Substitutions in a minibinder against a Flavobacterium lipocalin family protein

A lone histidine stands among tyrosines and acidic side chains at the site considered here, a surface of strands and loops on a lipocalin family protein from an unclassified Flavobacterium. All structures and binding outcomes below are computed predictions, not measurements.

Target sequence, possibly one domain of the protein: MKKNYILILLMVTLSLSISSCSNDDDNNSIESTWEATHEGLIVDGVETLTPISNEGGCDKNTITFLNNGTYTETYSEFNDSECATFSESGTWSKEGNSLTTKYTAYDDDEAVIAEILELNKSTLKLKYIHTDPQGKVVEIYVVVLKRK

Starting binder, 94 residues: DPRIREVLERLRRYFESRGEIRARFYAALEAAADAGDDDEIERLARSVAYILRSRRGVLKRLLEREGLEEFADIRSSEDAVDVVVRLMREVRDE

Computed backbone of the complex, before any changes:
Amino acid sequence: MKKNYILILLMVTLSLSISSCSNDDDNNSIESTWEATHEGLIVDGVETLTPISNEGGCDKNTITFLNNGTYTETYSEFNDSECATFSESGTWSKEGNSLTTKYTAYDDDEAVIAEILELNKSTLKLKYIHTDPQGKVVEIYVVVLKRK
Amino acid sequence: DPRIREVLERLRRYFESRGEIRARFYAALEAAADAGDDDEIERLARSVAYILRSRRGVLKRLLEREGLEEFADIRSSEDAVDVVVRLMREVRDE
């Protein structure tokens, strides 16, 4: 592939809100290890993202999606001058831009549905909407991950 | 029980570190506990358990660190809700 197409893609992205797929590499790549880099909330339609802090130099949080429909999530916490790392596993499936996950350790947990806002060679961006039992939105959470 | 206070204090700091909206949400749970509003405590505890969902080990680790292992056997979303509710009621009754 000639580098000329890379320049064209960059110019198109700079011209705002590109809605079309970029190339074939973007279509099939959720199966990877992803490292969380930013998180935030959407409040009254306004998204605010902040970098995820690695307090104490702890490892960044990751999500790995495997071809067999399983996934593993790792996260670290800095406490008492040391890092503690946790791992959780579950099942995943994807239909269009709808990502469904369920933790294996919770026998009666409901599956969680995230909207995929961005999925390309380098970036996975997910949106979660949490509602209370009456259907009222409690929180709209966004996480941005980079392919490791 | 000072161990319960420590767990709740660390949870409060965790929510505060996630921004003003989450900090206000946790403060609403504390206010419901102070008021003895059991229905509101349960409603807000479900949202706390949900927000901790991607970090389900946070609550469990805090409980284990304080030696509260009888609370730390969290095997479901309902267990997490029940633990938060029990902790808030224990602090209220002191």
């Amino acid at each position: 592939m000639k580098k000329n197409y890379i320049l064209i893609l960059l110019m198109v992205t700079l011209s705002l809100s590109i809605s079309s797929c970029s190339n074939d590499d973007d279509n099939n790549s959720i199966e990877s290890t992803w490292e969380a880099t930013h998180e935030g909330l959407i409040v009254d339609g306004v998204e605010t993202l902040t970098p995820i802090s690695n307090e104490g130099g702890c490892d960044k949080n990751t999500i790995t999606f495997l071809n067999n429909g399983t996934y593993t999530e790792t996260y670290s916490e800095f406490n008492d001058s040391e890092c503690a790392t946790f791992s959780e596993s579950g099942t995943w499936s994807k239909e269009g831009n709808s990502l469904t996950t369920k933790y294996t350790a919770y026998d009666d947990d409901e599956a969680v549905i995230a909207e995929i806002l961005e999925l390309n060679k380098s970036t996975l961006k997910l949106k979660y909407i949490h509602t209370d039992p009456q259907g009222k939105v409690v929180e709209i959470y966004v996480v941005v991950l980079k392919r490791k | 029980d000072p161990r319960i206070r420590e767990v709740l204090e660390r949870l409060r700091r965790y929510f505060e570190s996630r921004g003003e909206i989450r900090a206000r949400f946790y403060a609403a749970l504390e206010a419901a506990a102070d008021a003895g509003d059991d229905d509101e405590i349960e409603r807000l505890a479900r949202s706390v358990a949900y927000i901790l969902r991607s970090r389900r080990g946070v609550l469990k680790r805090l409980l284990e660190r304080e030696g509260l292992e009888e609370f730390a056997d969290i095997r479901s979303s309902e267990d997490a809700v029940d633990v938060v509710v029990r902790l808030m009621r224990e602090v209220r009754d002191e």

Each candidate is compared with the baseline, the best design up to that point. Residues belong to the binder unless marked as the target's.

1. Following R61V and R65D, the binder is predicted to bind more weakly. Both substitutions remove positive charge from helix 4, which may be unhelpful against an acidic site. Neither this candidate nor the starting design settles into a reliable pose, so contacts offer no explanation. The starting design remains the baseline.

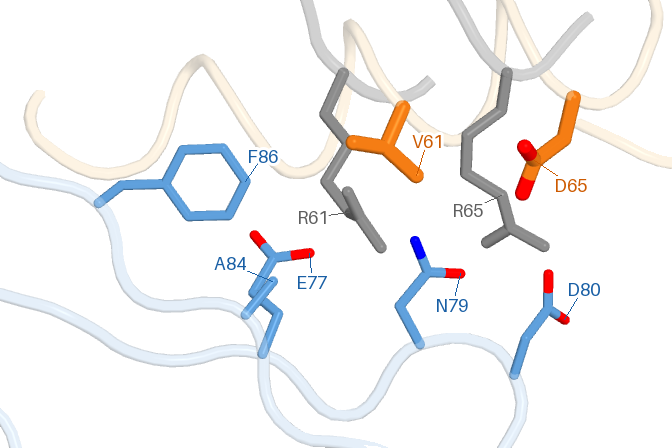
R61V and R65D near target E77, D80 and F86, with old side chains gray, new ones orange and target residues blue. The close-ups each come from a single predicted structure, whose polar contacts are dashed; some don't hold up in repeat predictions, and the text doesn't count them.

2. R18Q has a large predicted consequence for complex formation: a gain. A defined pose emerges, in which Q18 on helix 1 pairs backbone to backbone with target S53 and hydrogen-bonds to target N61. The shorter, neutral side chain may let the main chain approach that target loop. R18Q is carried forward.

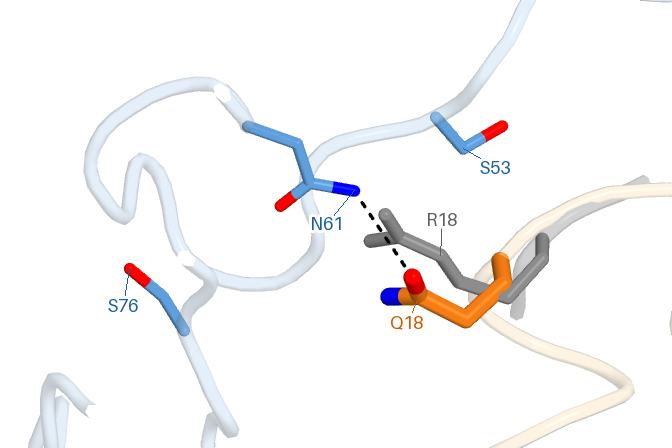
R18Q with target S53, N61 and S76, the old binder laid onto the new pose.

3. For R10F, the binding outlook is likely strongly negative. R10 on helix 1 hydrogen-bonds to target N79, whereas phenylalanine, which has no side-chain donor, rests against target E77. The pose shifts, and Q18 and I21 lose touch with target N61 and E39, respectively. That displacement may matter more than the lost arginine bond. The baseline is unchanged.

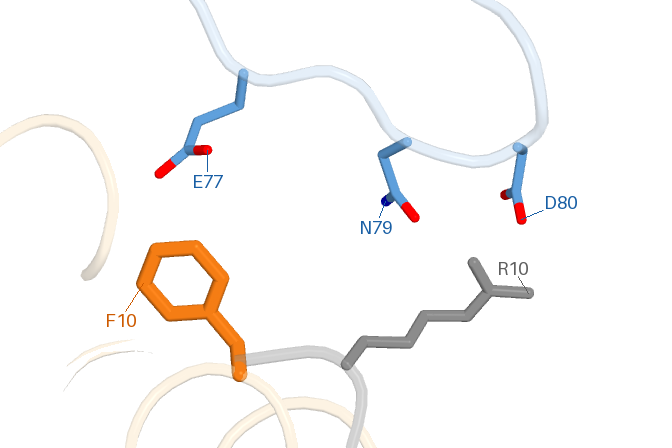
R10F beside target E77, N79 and D80.

4. With S47I, R61Q and R65N, predicted binding is much weaker. In the baseline, S47 on helix 3 hydrogen-bonds to target H130, R61 pairs with target E77 and lies against target F86, and R65 pairs with target D80. The replacements lack the hydroxyl and the charges, and no dependable pose remains. Their separate effects are unknown, and none is kept.

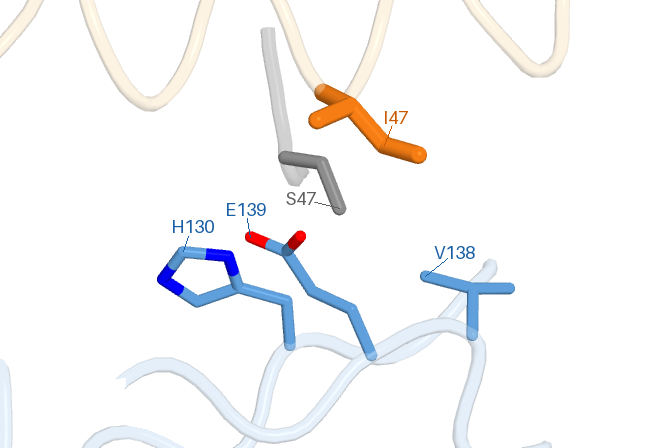
S47I near target H130, V138 and E139.

5. The predicted consequence of R56P is a loss in binding. R56 on helix 4 forms a salt bridge with target E88 and touches target Y106. Proline fits against target E88, Y103 and Y106, and neighboring backbone hydrogen bonds appear, but these apparently do not repay the loss of that bridge and another between R46 and target E110. R56 stays.

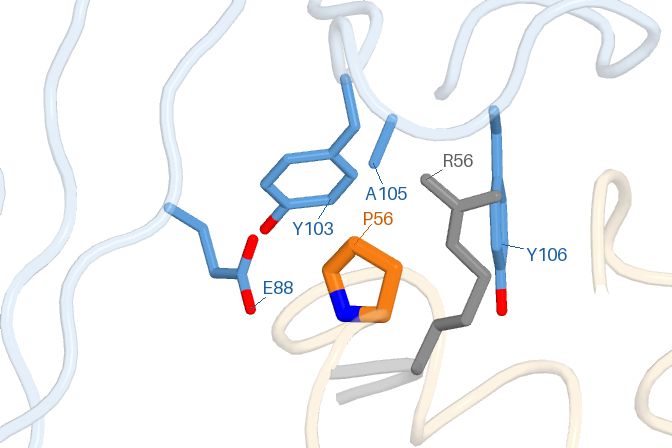
R56P with target E88, Y103 and Y106, the old binder laid onto the new pose.

6. The computed outlook for R10L, I21V and R65A is strongly negative, and the pose becomes uncertain. The substitutions remove the groups that bond to target N79 and D80, and shorten I21 on helix 2, which nestles against target E39, L41 and Y141. Any of these could contribute, and the set is dropped.

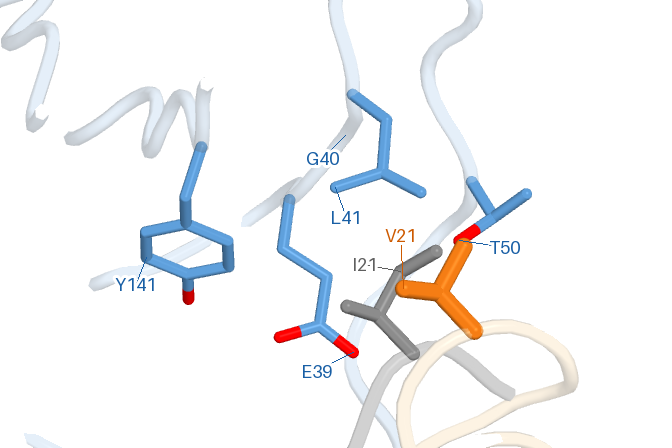
I21V among target E39, L41 and Y141, the variant laid onto the earlier design's pose.

7. Following R43L, the binder is expected to bind far more weakly. R43 on helix 3 only leans against target V138, yet with leucine there is no reliable pose. So modest a contact does not explain the size of the effect. The baseline stands.

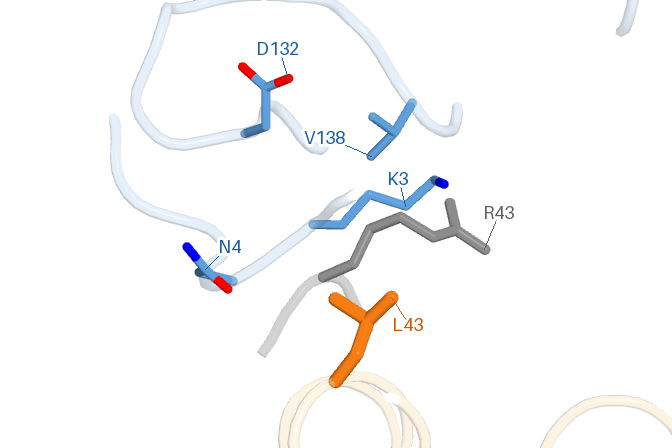
R43L near target D132 and V138.

8. R10H with Y50F brings a large predicted loss in complex formation. H10 hydrogen-bonds to target E77 in place of the arginine's bond to target N79. On helix 3, Y50 lies against target Y128, H130 and Y141, while F50 retains only the histidine. Helix 1 also loses contacts at Y14, S17 and Q18, so the missing hydroxyl need not be the cause. Neither substitution is adopted here.

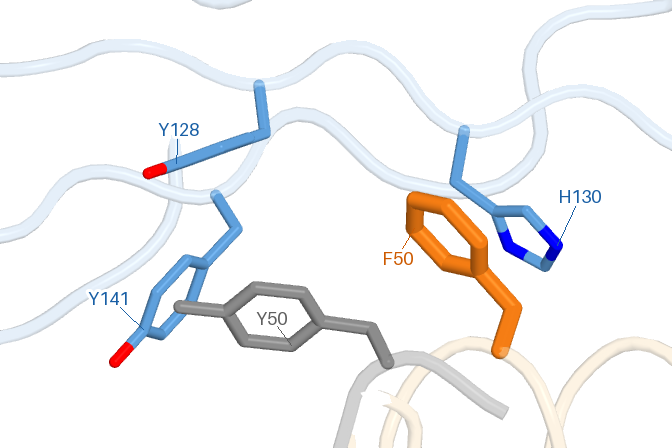
Y50F among target Y128, H130 and Y141.

9. For R55K, the binding outlook is likely very unfavorable. Both side chains reach from a loop to target Y75, but with lysine the salt bridges from R46 to target E110 and from R56 to target E88 disappear. Charge alone seems insufficient, and arginine's flat guanidinium group may seat this loop better against the ring. R55 is retained.

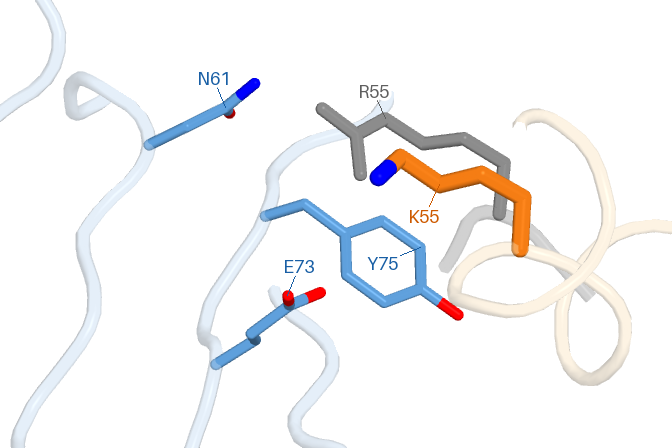
R55K beside target N61, E73 and Y75.

10. Following R22K and S77L, the binder is predicted to bind more strongly. K22 on helix 2 preserves the salt bridge with target E39, and L77 on helix 5 uses its backbone to hydrogen-bond to target D109, the serine's former partner. S47 gains a hydrogen bond to target E139 and R61 one to target Y75, while R10 releases target N79. The benefit may come from this wider adjustment and cannot be assigned to either substitution. Both enter the baseline.

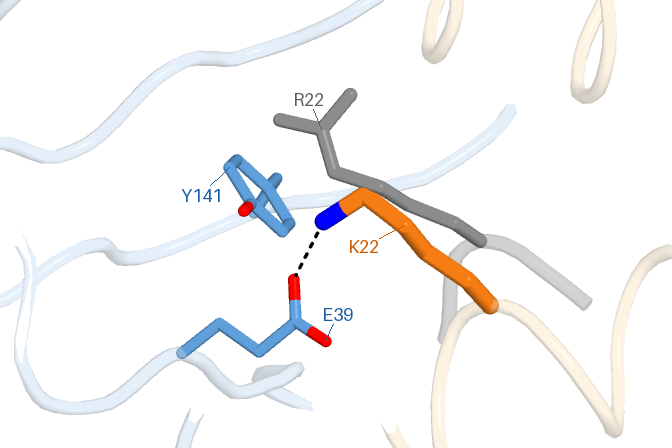
R22K with target E39 and Y141.

11. Y50G, R65M and S76H together carry a large predicted loss, leaving no well-defined pose. Glycine removes the ring that meets target H130 and may loosen helix 3. Methionine cannot form a salt bridge with target D80, and histidine adds bulk where the loop residue S76 touches target D108. These possible causes cannot be separated, and the candidate is set aside.

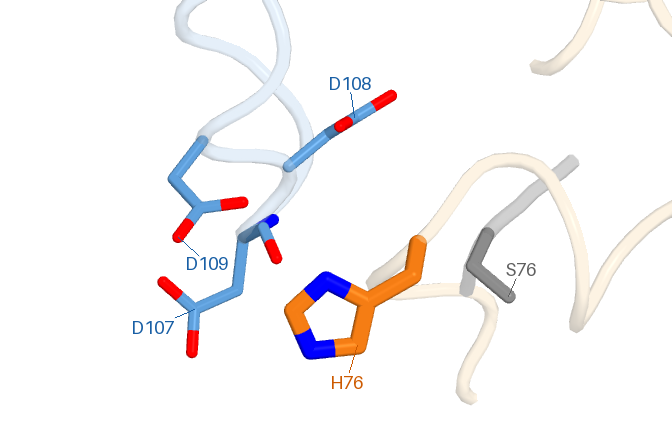
S76H near target D107, D108 and D109.

12. For I21L, Y50F and S54G, the computed outlook is strongly positive. L21 keeps the contacts with target E39, G40 and L41 and adds target Y141. F50 extends beyond target H130 to target Y128 and Y141, and I51 also reaches the latter. The loop residue S54 touches target Y103 and hydrogen-bonds to target E73, whereas G54 bonds through its backbone to target Y106. Fuller nonpolar packing and a more pliable loop plausibly outweigh losses such as the Q18 bond to target N61. Y50F also appeared in candidate 8, so its value may depend on context. All three are carried forward.

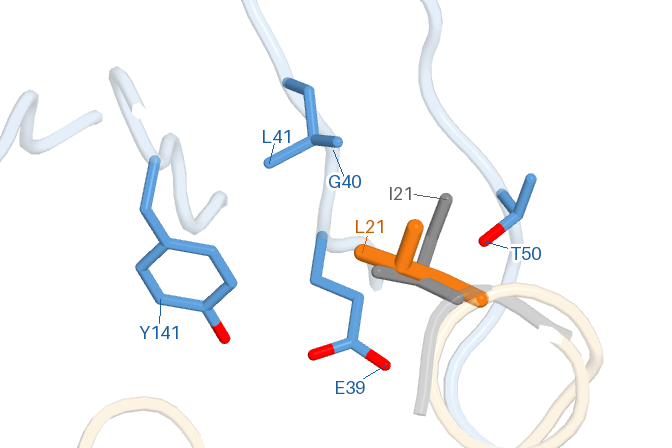
I21L among target E39, G40, L41 and Y141.

13. With R55L, predicted binding is weaker. R55 now lies along target E73 and Y75 and forms a salt bridge with the glutamate, while leucine makes no lasting contact. G54 also loses its bond to target Y106. Together with the lysine result, this suggests a need for arginine's particular reach and shape. The baseline is unchanged.

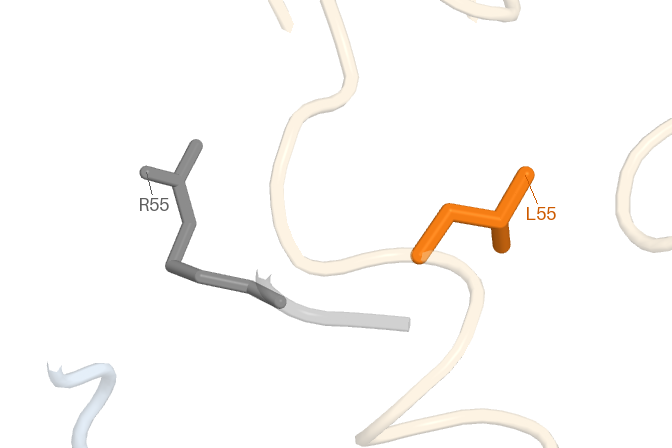
R55L, the old binder laid onto the new pose, with no target residue close enough to be drawn.

14. R53I is predicted to cause a loss in complex formation. The loop residue R53 rests on target Y128, which the shorter, branched isoleucine does not steadily reach. Nearby R55 also loses its salt bridge with target E73 and its contact with target Y75, suggesting that R53 helps position the loop. R53 stays.

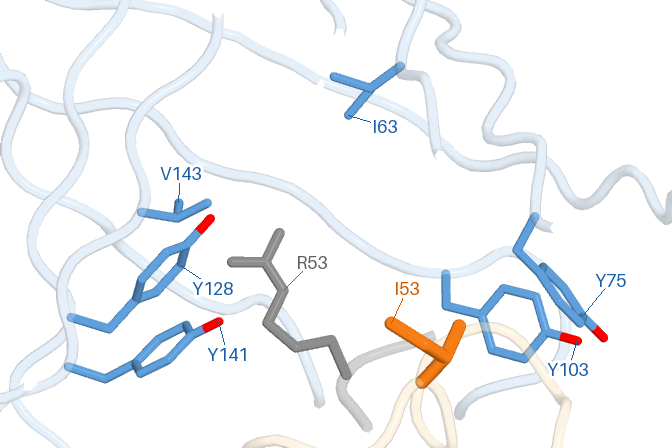
R53I near target Y75, Y103, Y128 and Y141.

15. For A28L, R43T and L44F, the binding outlook is likely neutral. Position 28 on helix 2 and position 44 on helix 3 make no persistent target contact before or after, and T43, like R43, only grazes target V138. Arginine at 43 thus seems dispensable in this setting, despite the leucine result in candidate 7. The baseline is kept.

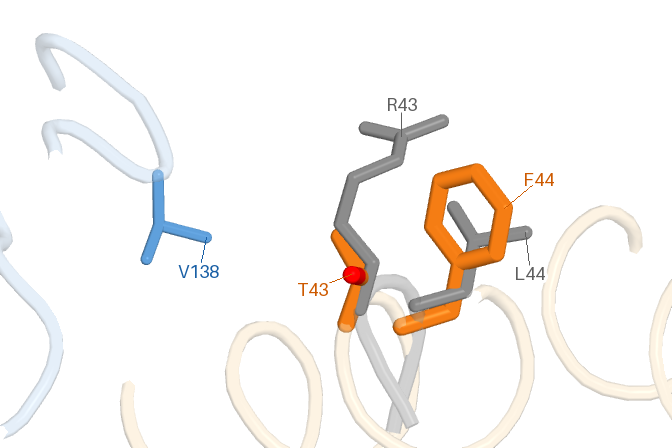
R43T and L44F near target V138.

16. Following K22R and V58F, the binder is predicted to bind much more weakly. R22 keeps the contact and salt bridge with target E39. On helix 4, V58 fits against target Y75 and E77, but F58 meets only the glutamate, and R46, I51 and G54 lose contacts elsewhere. Crowding by the larger ring is a plausible cause, although V58F is not tested alone. Neither substitution is kept.

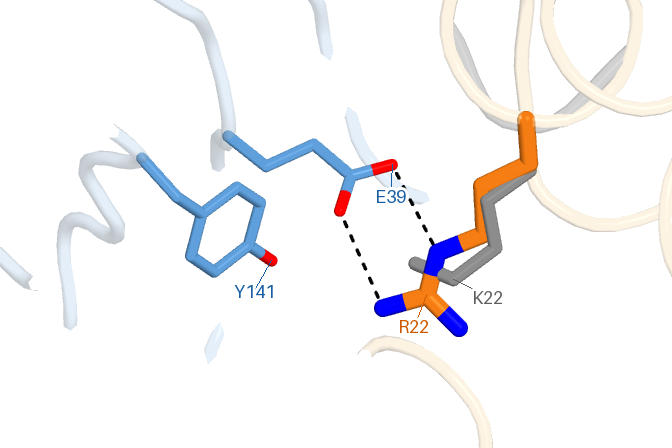
K22R with target E39 and Y141.

Candidate 12 is the best design overall, carrying R18Q, I21L, R22K, Y50F, S54G and S77L. It has a confidently modelled interface and far better predicted binding than the start.

Final sequence: DPRIREVLERLRRYFESQGELKARFYAALEAAADAGDDDEIERLARSVAFILRGRRGVLKRLLEREGLEEFADIRSLEDAVDVVVRLMREVRDE

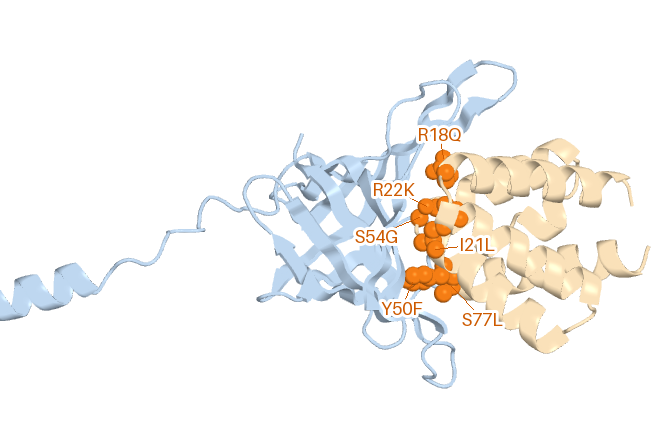
The final complex, with the target pale blue, the binder pale orange and side chains that differ from the start as orange spheres.

The predictions favor nonpolar packing on the target's strands, supported by positive side chains that meet its acidic residues. Leucine at 21 and phenylalanine at 25 cover target L41, while an aromatic ring at 50 meets target Y128, H130 and Y141, with isoleucine at 51 alongside. Arginine is preferred at 53 for target Y128, at 55 for target E73 and Y75, and at 56 by target Y106 and D109. K22, R61 and R65 pair with target E39, E77 and D80, respectively, though none is changed in isolation.

The modelled interface also uses backbone hydrogen bonds, from residues 17 to 19 to target S53, from G54 to target Y106, and from R75 and L77 to target D108 and D109. Glutamine is clearly favored over arginine at 18. The predictions argue against replacing the arginines at 53, 55 and 56, and against phenylalanine at 10 or leucine at 43. More tentatively, since the evidence comes from combined substitutions, they disfavor removing charge from helix 4, losing the ring at 50, shrinking residue 21 and enlarging residue 58.